# Tuning a nanobody against an acyl carrier protein

The target is an acyl carrier protein from an unclassified Streptomyces.

Target sequence: MSEPAVSVIDGVLEEVATSFGLASVSIDDSFVDLRVNSVAVLRLMAALEKRFDIPLDLVDLFQAQAVDDLVELVTSSLDQRNGE

Starting nanobody, numbered sequentially rather than by an antibody scheme: QVQLQESGGGLVQAGGSLTLSCAVSGLTSSIRRLGWFRQAPGKEREFVAAINWIIGITYYTDSVKGRFTISRDNAKNTVFLQMNSLKPEDTAVYYCAAAKKSILLRYFGPDDVDYWGQGTQVTVSS

Predicted starting complex, target first:
Amino acid sequence: MSEPAVSVIDGVLEEVATSFGLASVSIDDSFVDLRVNSVAVLRLMAALEKRFDIPLDLVDLFQAQAVDDLVELVTSSLDQRNGE
Amino acid sequence: QVQLQESGGGLVQAGGSLTLSCAVSGLTSSIRRLGWFRQAPGKEREFVAAINWIIGITYYTDSVKGRFTISRDNAKNTVFLQMNSLKPEDTAVYYCAAAKKSILLRYFGPDDVDYWGQGTQVTVSS
Repeated sequence: MSEPAVSVIDGVLEEVATSFGLASVSIDDSFVDLRVNSVAVLRLMAALEKRFDIPLDLVDLFQAQAVDDLVELVTSSLDQRNGE
Repeated sequence: QVQLQESGGGLVQAGGSLTLSCAVSGLTSSIRRLGWFRQAPGKEREFVAAINWIIGITYYTDSVKGRFTISRDNAKNTVFLQMNSLKPEDTAVYYCAAAKKSILLRYFGPDDVDYWGQGTQVTVSS
């Protein structure tokens, strides 16, 4: 279905960087220390939902351990929205 | 090193059910993805199902959707494959597989696997 995996990856990296005030983010970066900042996590969830026109679950964001887990959450939500 | 040990294979009649287990041990913190592949005689090893070990997102090949369910027990580092409504074409050696790299489940293929289990035979008689 989705060569958009590249554009989804880039979009998630951009939103994480913006939401946490980081210069850059890699897909393998840890999210464990970042997710301690709950205000930034809420900001990230809203940003991802708006950018990709998808619903997300806040519990899943607080369980994520690396940025690649966020990419998987977004990709899964996109697949369900589009009927995969 | 990561070690994967499958169990639960066997002989079952068409329409029947089996549950496969994969116990994961060793340096498990490096693992990003876990899944099941299968190989029928004379065929290449093919993807069946996978799970993002951290967040629990799953993905299935089309031929098993609705019949197979992959799940995990976080406390025991174990992944399960519940196989229902089995068909003779499901006959294969089933392999547990683990990957260290970030890869979307829908693209998870044999060349991406870092660790394989030894395999467990599933035979579905008609």

Every structure and binding outcome here is a prediction from modelled interfaces, not a measurement.

## Positions 54 and 55 in CDR2, and 106 in CDR3

The first step changes the binder's Ile54 to Ala and Arg106 to Trp, and the model expects binding to rise sharply. Arg106 formed salt bridges with the target's Asp79 and Glu84, whereas Trp lies against Glu3 and Pro4 near the target's N-terminus and Glu72 and Thr75 on a helix. In CDR2, Ile54 rested on the target's Gln65 and Asp69, which Ala only grazes. A broad ring may be worth more than exposed salt bridges, though this step cannot divide the credit. Both changes are carried forward.

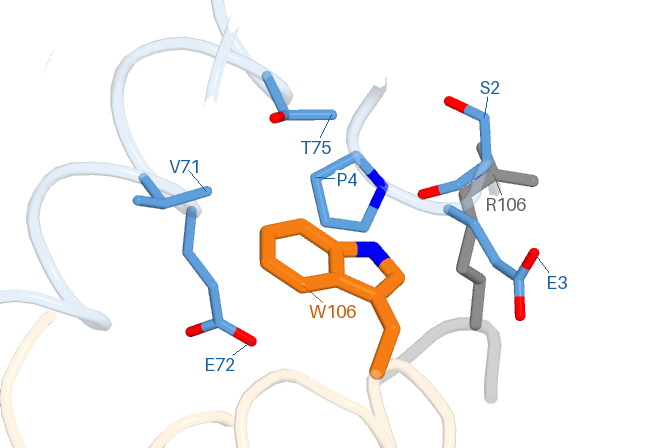
Arg106 to Trp near target Glu3, Pro4, Glu72 and Thr75, with the old binder laid onto the new pose, the old side chain gray, the new one orange and target residues blue. The close-ups each come from a single predicted structure, whose polar contacts are dashed; the text follows the consensus of the predictions, so the two can differ.

Introduced into this binder, Ala54 to Arg is a large predicted setback. Arg reaches the target's Gln65 and hydrogen bonds to it, so the new contacts do not explain the loss. Perhaps a long, charged side chain is costly to fit here. Ala stays.

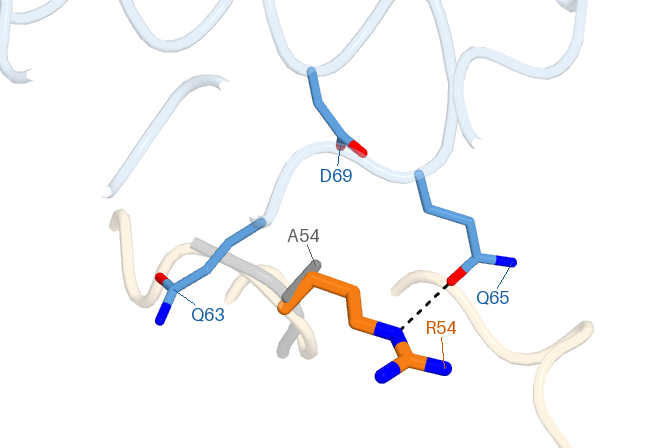
Ala54 to Arg, with target Gln63, Gln65 and Asp69.

With Ile55 to Val and Trp106 to Lys, the modelled complex seems more loosely bound than the best design so far. The pose shifts, and Val keeps the target's Gln63 and Leu73 but trades Asp69 for Ala64. Lys gives up the ring's contacts for a salt bridge with the target's Asp79. Neither change is kept.

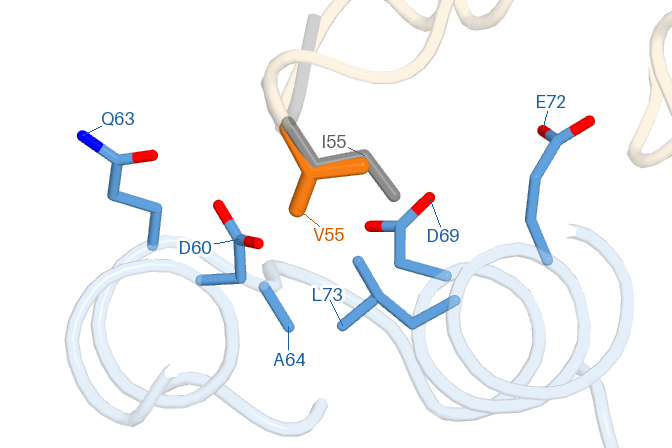
Ile55 to Val, with target Gln63, Ala64, Asp69 and Leu73.

The next step tests Trp106 to Lys alone, and this variant is predicted to bind less strongly than the best design so far. Lys again pairs with the target's Asp79, and the binder's Ser102 gains hydrogen bonds, but the ring's contacts go and the binder's Tyr59 leaves the target's Met1. Covering surface seems to matter more here than matching charge, and Trp remains.

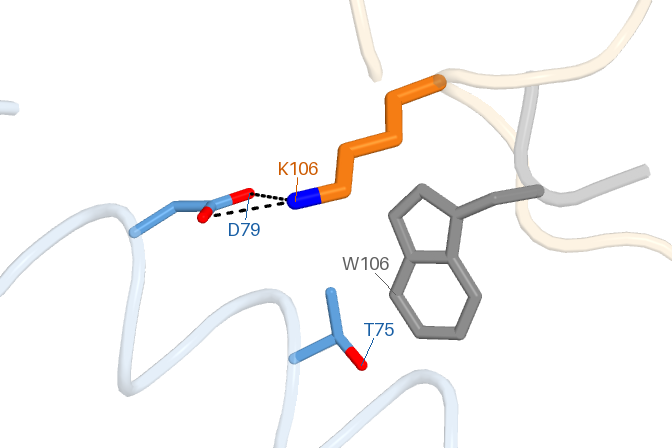
Trp106 to Lys near target Thr75 and Asp79, with the old binder laid onto the new pose.

## Around the target's N-terminus and acidic helix

Together, Ser102 to Glu and Tyr107 to Trp appear detrimental to predicted binding. Ser102 brushed the target's Asp68, while Glu finds no lasting partner, possibly because like charges repel. Trp107 reaches the target's Met1, where Tyr had no stable contact, but the pair is dropped.

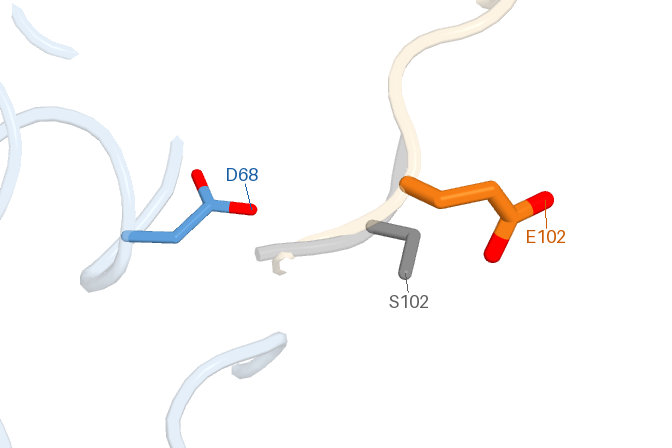
Ser102 to Glu, with target Asp68.

The variant with Tyr59 to His and Tyr107 to Leu is a worse binder, in the model, than the best design so far. His still meets the target's Met1 but lacks the hydrogen bond that Tyr59 made to Glu72. Position 107 has no consistent contact either way, so suspicion falls on the shorter ring at 59, without proof. Both tyrosines stay.

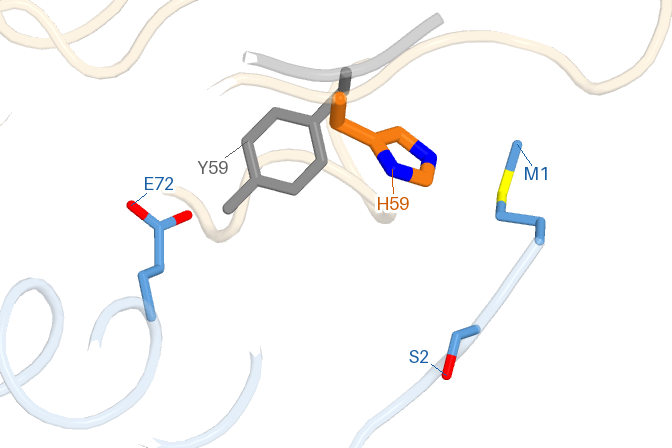
Tyr59 to His, with target Met1, Ser2 and Glu72.

For Ile55 to Val with Trp106 to Arg, the model expects binding to fall steeply. Val holds the target's Ala64 and Leu73 but loses Ile's contacts with Gln63 and Asp69. Arg only skims the target's Thr75 and Asp79, leaving the patch under Trp uncovered. Both sites lose contact, and neither change is adopted.

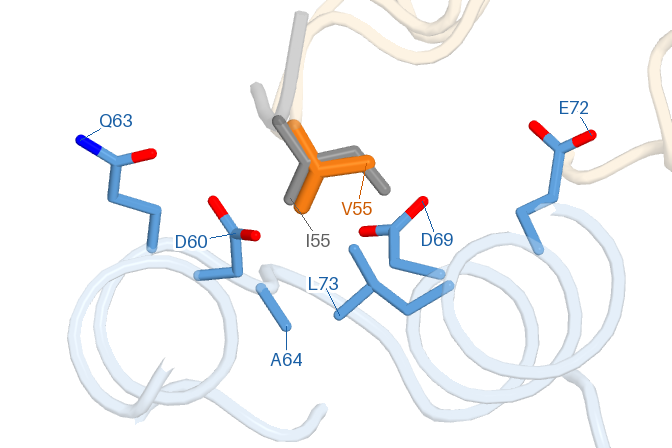
Ile55 to Val, with target Gln63, Ala64, Asp69 and Leu73.

## Position 102 and the cluster around Asp68

Introduced together, Leu34 to Met and Ser102 to Asn are a predicted improvement. Where Ser only grazed the target's Asp68, Asn sits against it and hydrogen bonds to the backbone of Asp28. A neutral amide can donate hydrogen bonds without adding negative charge to an acidic surface. Position 34 in CDR1 stays off the target, though an indirect effect is possible. Both changes join the best design so far.

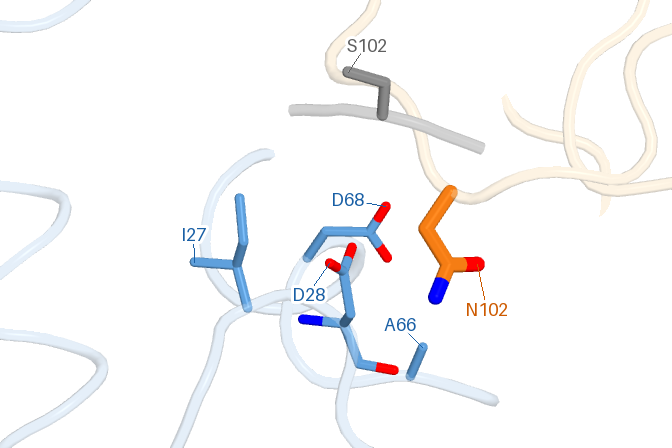
Ser102 to Asn, with target Ile27, Asp28, Ala66 and Asp68.

With Asn102 to Ser and Trp106 to Lys, the predicted complex seems far more loosely bound. Ser hydrogen bonds to the target's Asp68 in place of the Asp28 backbone. Lys pairs with Asp79 but abandons a target patch that by now includes Met1 and Val71, and the binder's Ile57, Tyr59 and Leu105 all lose Met1 too. Trp may help hold that flexible end in place. The pair is discarded.

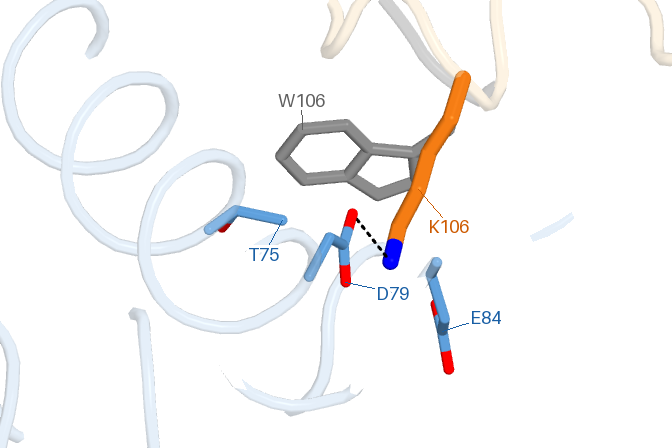
Trp106 to Lys near target Thr75, Asp79 and Glu84, with the old binder laid onto the new pose.

Next come Arg33 to Tyr and Asn52 to Arg, and the variant is expected to bind much less strongly than the best design so far. Arg33 in CDR1 made salt bridges with the target's Asp68, Asp69 and Glu72, and Asn52 in CDR2 hydrogen bonded to the last two. The model cannot place the new variant reliably, so what the replacements touch is unknown. Both are set aside.

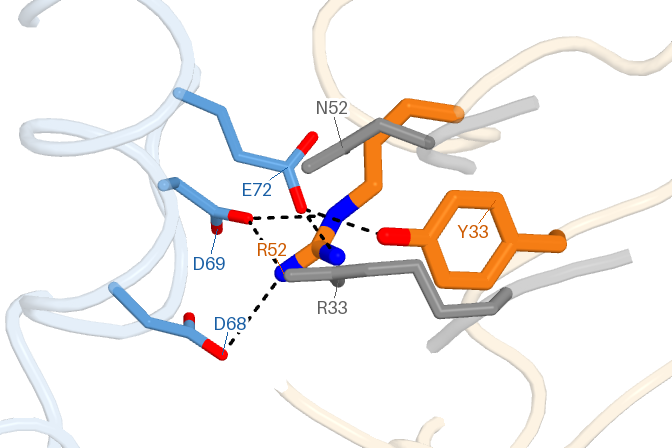
Arg33 to Tyr and Asn52 to Arg, with target Asp68, Asp69 and Glu72.

## CDR2 and its partners in CDR3

Ala54 to Val appears strongly detrimental in the prediction. Both side chains rest against the target's Gln65, but with Val the binder's Arg32 swaps its salt bridge to Asp68 for a hydrogen bond to Gln65. Taken with the Arg54 result, this suggests there is little room for more than a methyl group. Ala is retained.

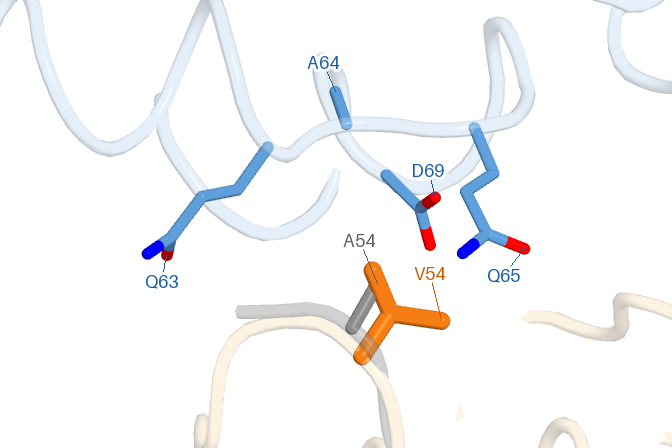
Ala54 to Val, with target Gln63, Ala64, Gln65 and Asp69.

Combining Asn52 to Arg with Trp106 to Glu gives a far worse predicted binder than the best design so far. The changes remove Asn's hydrogen bonds to the target's Asp69 and Glu72, along with the ring spanning its N-terminus and helix, and no trustworthy pose emerges. Arg may be too long and Glu may be repelled by this acidic surface, but the effects cannot be separated. Neither is kept.

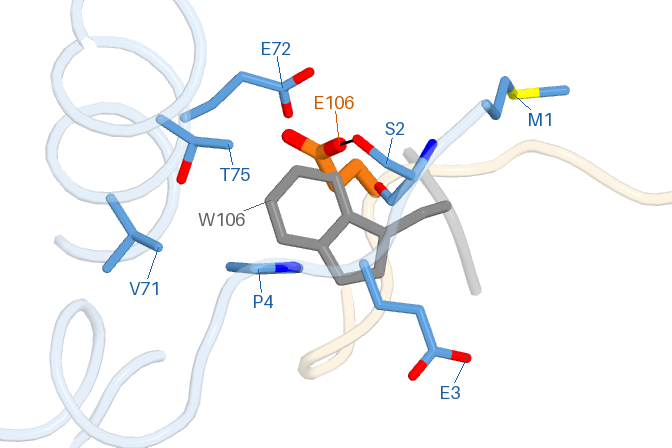
Trp106 to Glu, with target Met1, Glu3, Pro4, Val71, Glu72 and Thr75.

For Tyr59 to Met, the model expects binding to fall. Tyr lay against the target's Met1, which the replacement hardly reaches, and the binder's Trp106 slips off the target's Val71. A large, flat ring probably supports Met1 better than a flexible chain does, so Tyr stays.

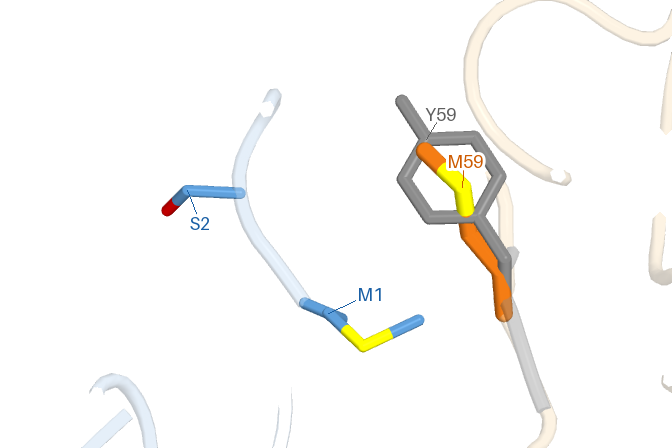
Tyr59 to Met, with target Met1 and Ser2.

Introduced into this binder, Ile55 to Arg and Leu104 to Ile are a major predicted setback. Ile55 nestled against the target's Gln63, Asp69 and Leu73, and Leu104 against Asp68, Val71 and Glu72. The variant's placement is too uncertain to read contacts from. A charge beside Leu73 or altered branching at 104 could be responsible, and both changes are dropped.

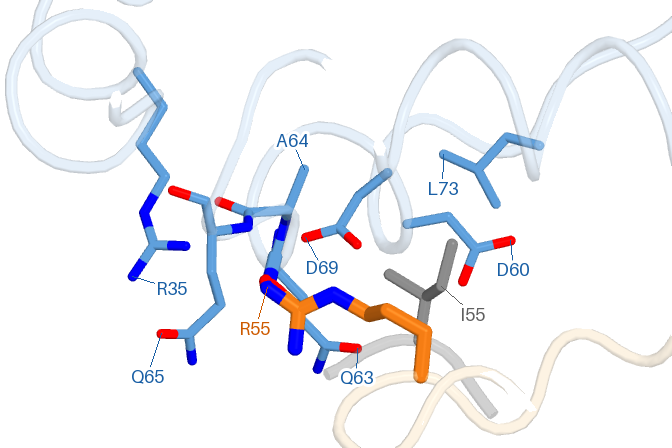
Ile55 to Arg, with target Arg35, Asp60, Gln63, Asp69 and Leu73.

## The CDR3 loop and the helix face

With Trp106 to His and Tyr107 to Arg, the modelled complex seems much more loosely bound. The smaller His ring keeps the target's Glu3 and Pro4 but no longer reaches Met1 or the helix. Tyr107, which by now hydrogen bonds to the target's Glu3, gives way to an Arg that merely brushes Ile9. The binder's Arg32 and Asn102 also lose their links to Asp68 and Asp28. The pair goes no further.

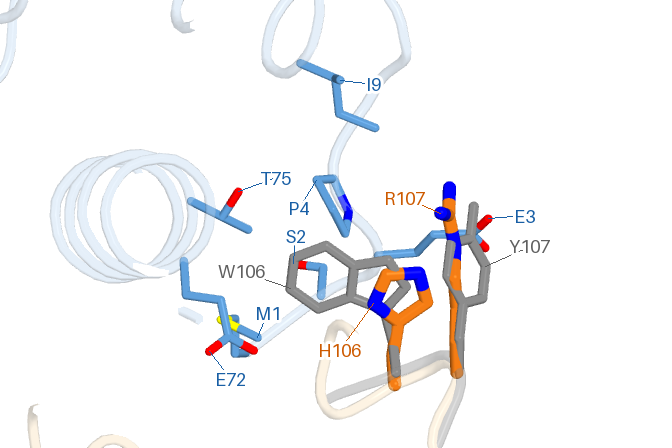
Trp106 to His and Tyr107 to Arg, with target Met1, Glu3, Pro4, Ile9, Glu72 and Thr75.

The Leu105 to Phe variant is predicted to bind more strongly than the best design so far. Leu touched the target's Met1 and Glu72, with a backbone hydrogen bond to the latter. Phe lacks that bond but extends to Pro4, Val71 and Thr75, while the binder's Arg33 loses its salt bridges. Filling this largely nonpolar patch apparently outweighs the polar losses, and Phe is carried forward.

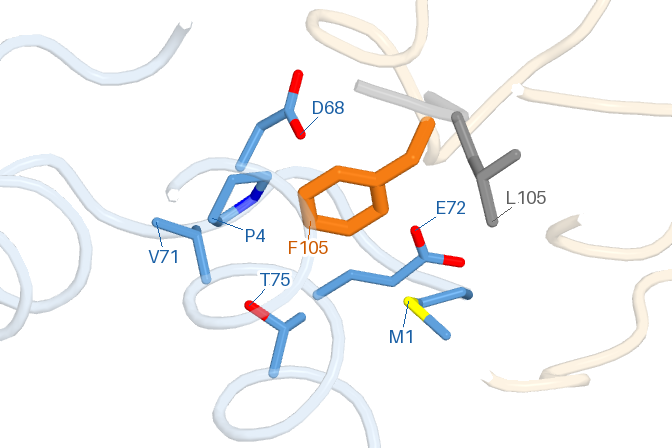
Leu105 to Phe, with target Met1, Pro4, Val71, Glu72 and Thr75.

Asn102 to His appears detrimental to modelled binding. Asn now hydrogen bonds to the target's Asp69 and Glu72, while His bonds to Asp68 and Glu72. The binder's Arg33 regains a salt bridge, but Phe105 comes away from the target's Met1, Val71 and Glu72. The bulkier side chain may unseat the loop, so Asn stays.

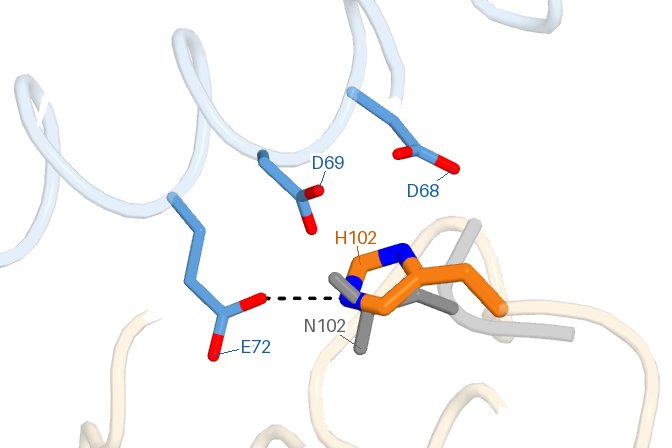
Asn102 to His, with target Asp68, Asp69 and Glu72.

With Ile55 to Tyr and Tyr59 to Leu, the variant is a far worse predicted binder than the best design so far. Ile55 fitted among the target's Gln63, Ala64, Asp69, Glu72 and Leu73, while Tyr59 touched Met1 and hydrogen bonded to Glu72. The model finds no dependable pose afterwards. Tyr may crowd the first site, and Leu has no hydroxyl for the second. Neither is adopted.

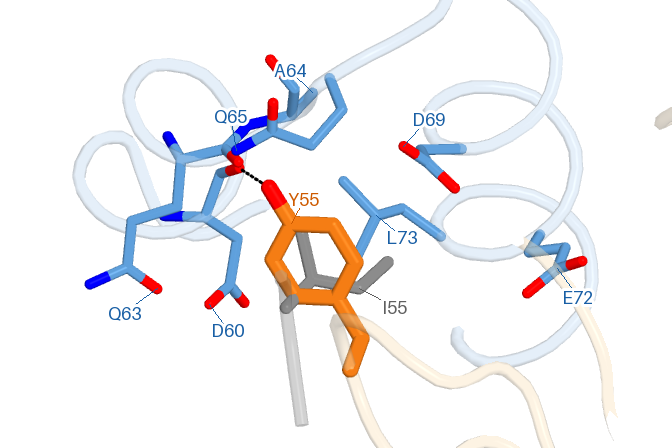
Ile55 to Tyr, with target Gln63, Ala64, Asp69, Glu72 and Leu73.

## What this target wants

The best design overall carries Leu34 to Met, Ile54 to Ala, Ser102 to Asn, Leu105 to Phe and Arg106 to Trp. It is predicted to bind far better than the starting nanobody, and its interface is modelled with confidence.

Final sequence: QVQLQESGGGLVQAGGSLTLSCAVSGLTSSIRRMGWFRQAPGKEREFVAAINWAIGITYYTDSVKGRFTISRDNAKNTVFLQMNSLKPEDTAVYYCAAAKKNILFWYFGPDDVDYWGQGTQVTVSS

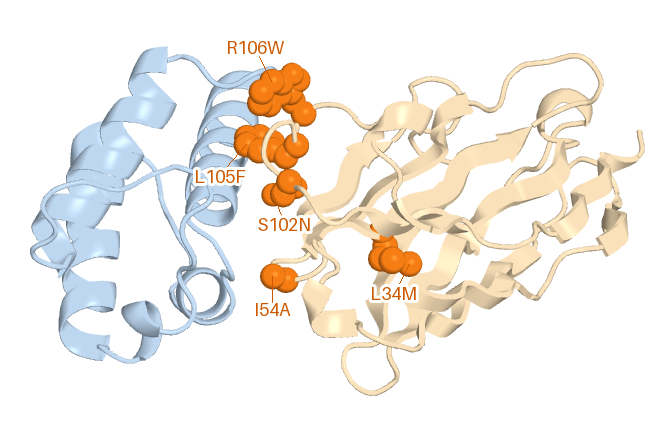
The whole final complex, with the target pale blue, the binder pale orange and side chains that differ from the start as orange spheres.

The predictions favor large aromatic side chains where the target's N-terminus meets its helix. The binder's Phe105 covers Met1, Pro4, Val71, Glu72 and Thr75, Trp106 lies along Ser2 to Pro4, and Tyr59 supports Met1 while hydrogen bonding to Glu72.

At the target's acidic cluster of Asp68, Asp69 and Glu72, they favor compact, neutral hydrogen bond donors, with Asn at binder positions 52 and 102, alongside salt bridges from Arg32. In CDR2, they favor a tiny Ala54 beside the target's Gln65, and the aliphatic Ile55 and Ile57 against its Leu73, although 57 was never varied.

The predictions argue against enlarging binder position 54, putting His at 102, or giving up the rings at 59 and 106. Acidic replacements also fared poorly, though only in combination with other changes. Adding positive charge just because the target is acidic is no shortcut either, since every variant that introduced Arg or Lys was predicted to bind less well.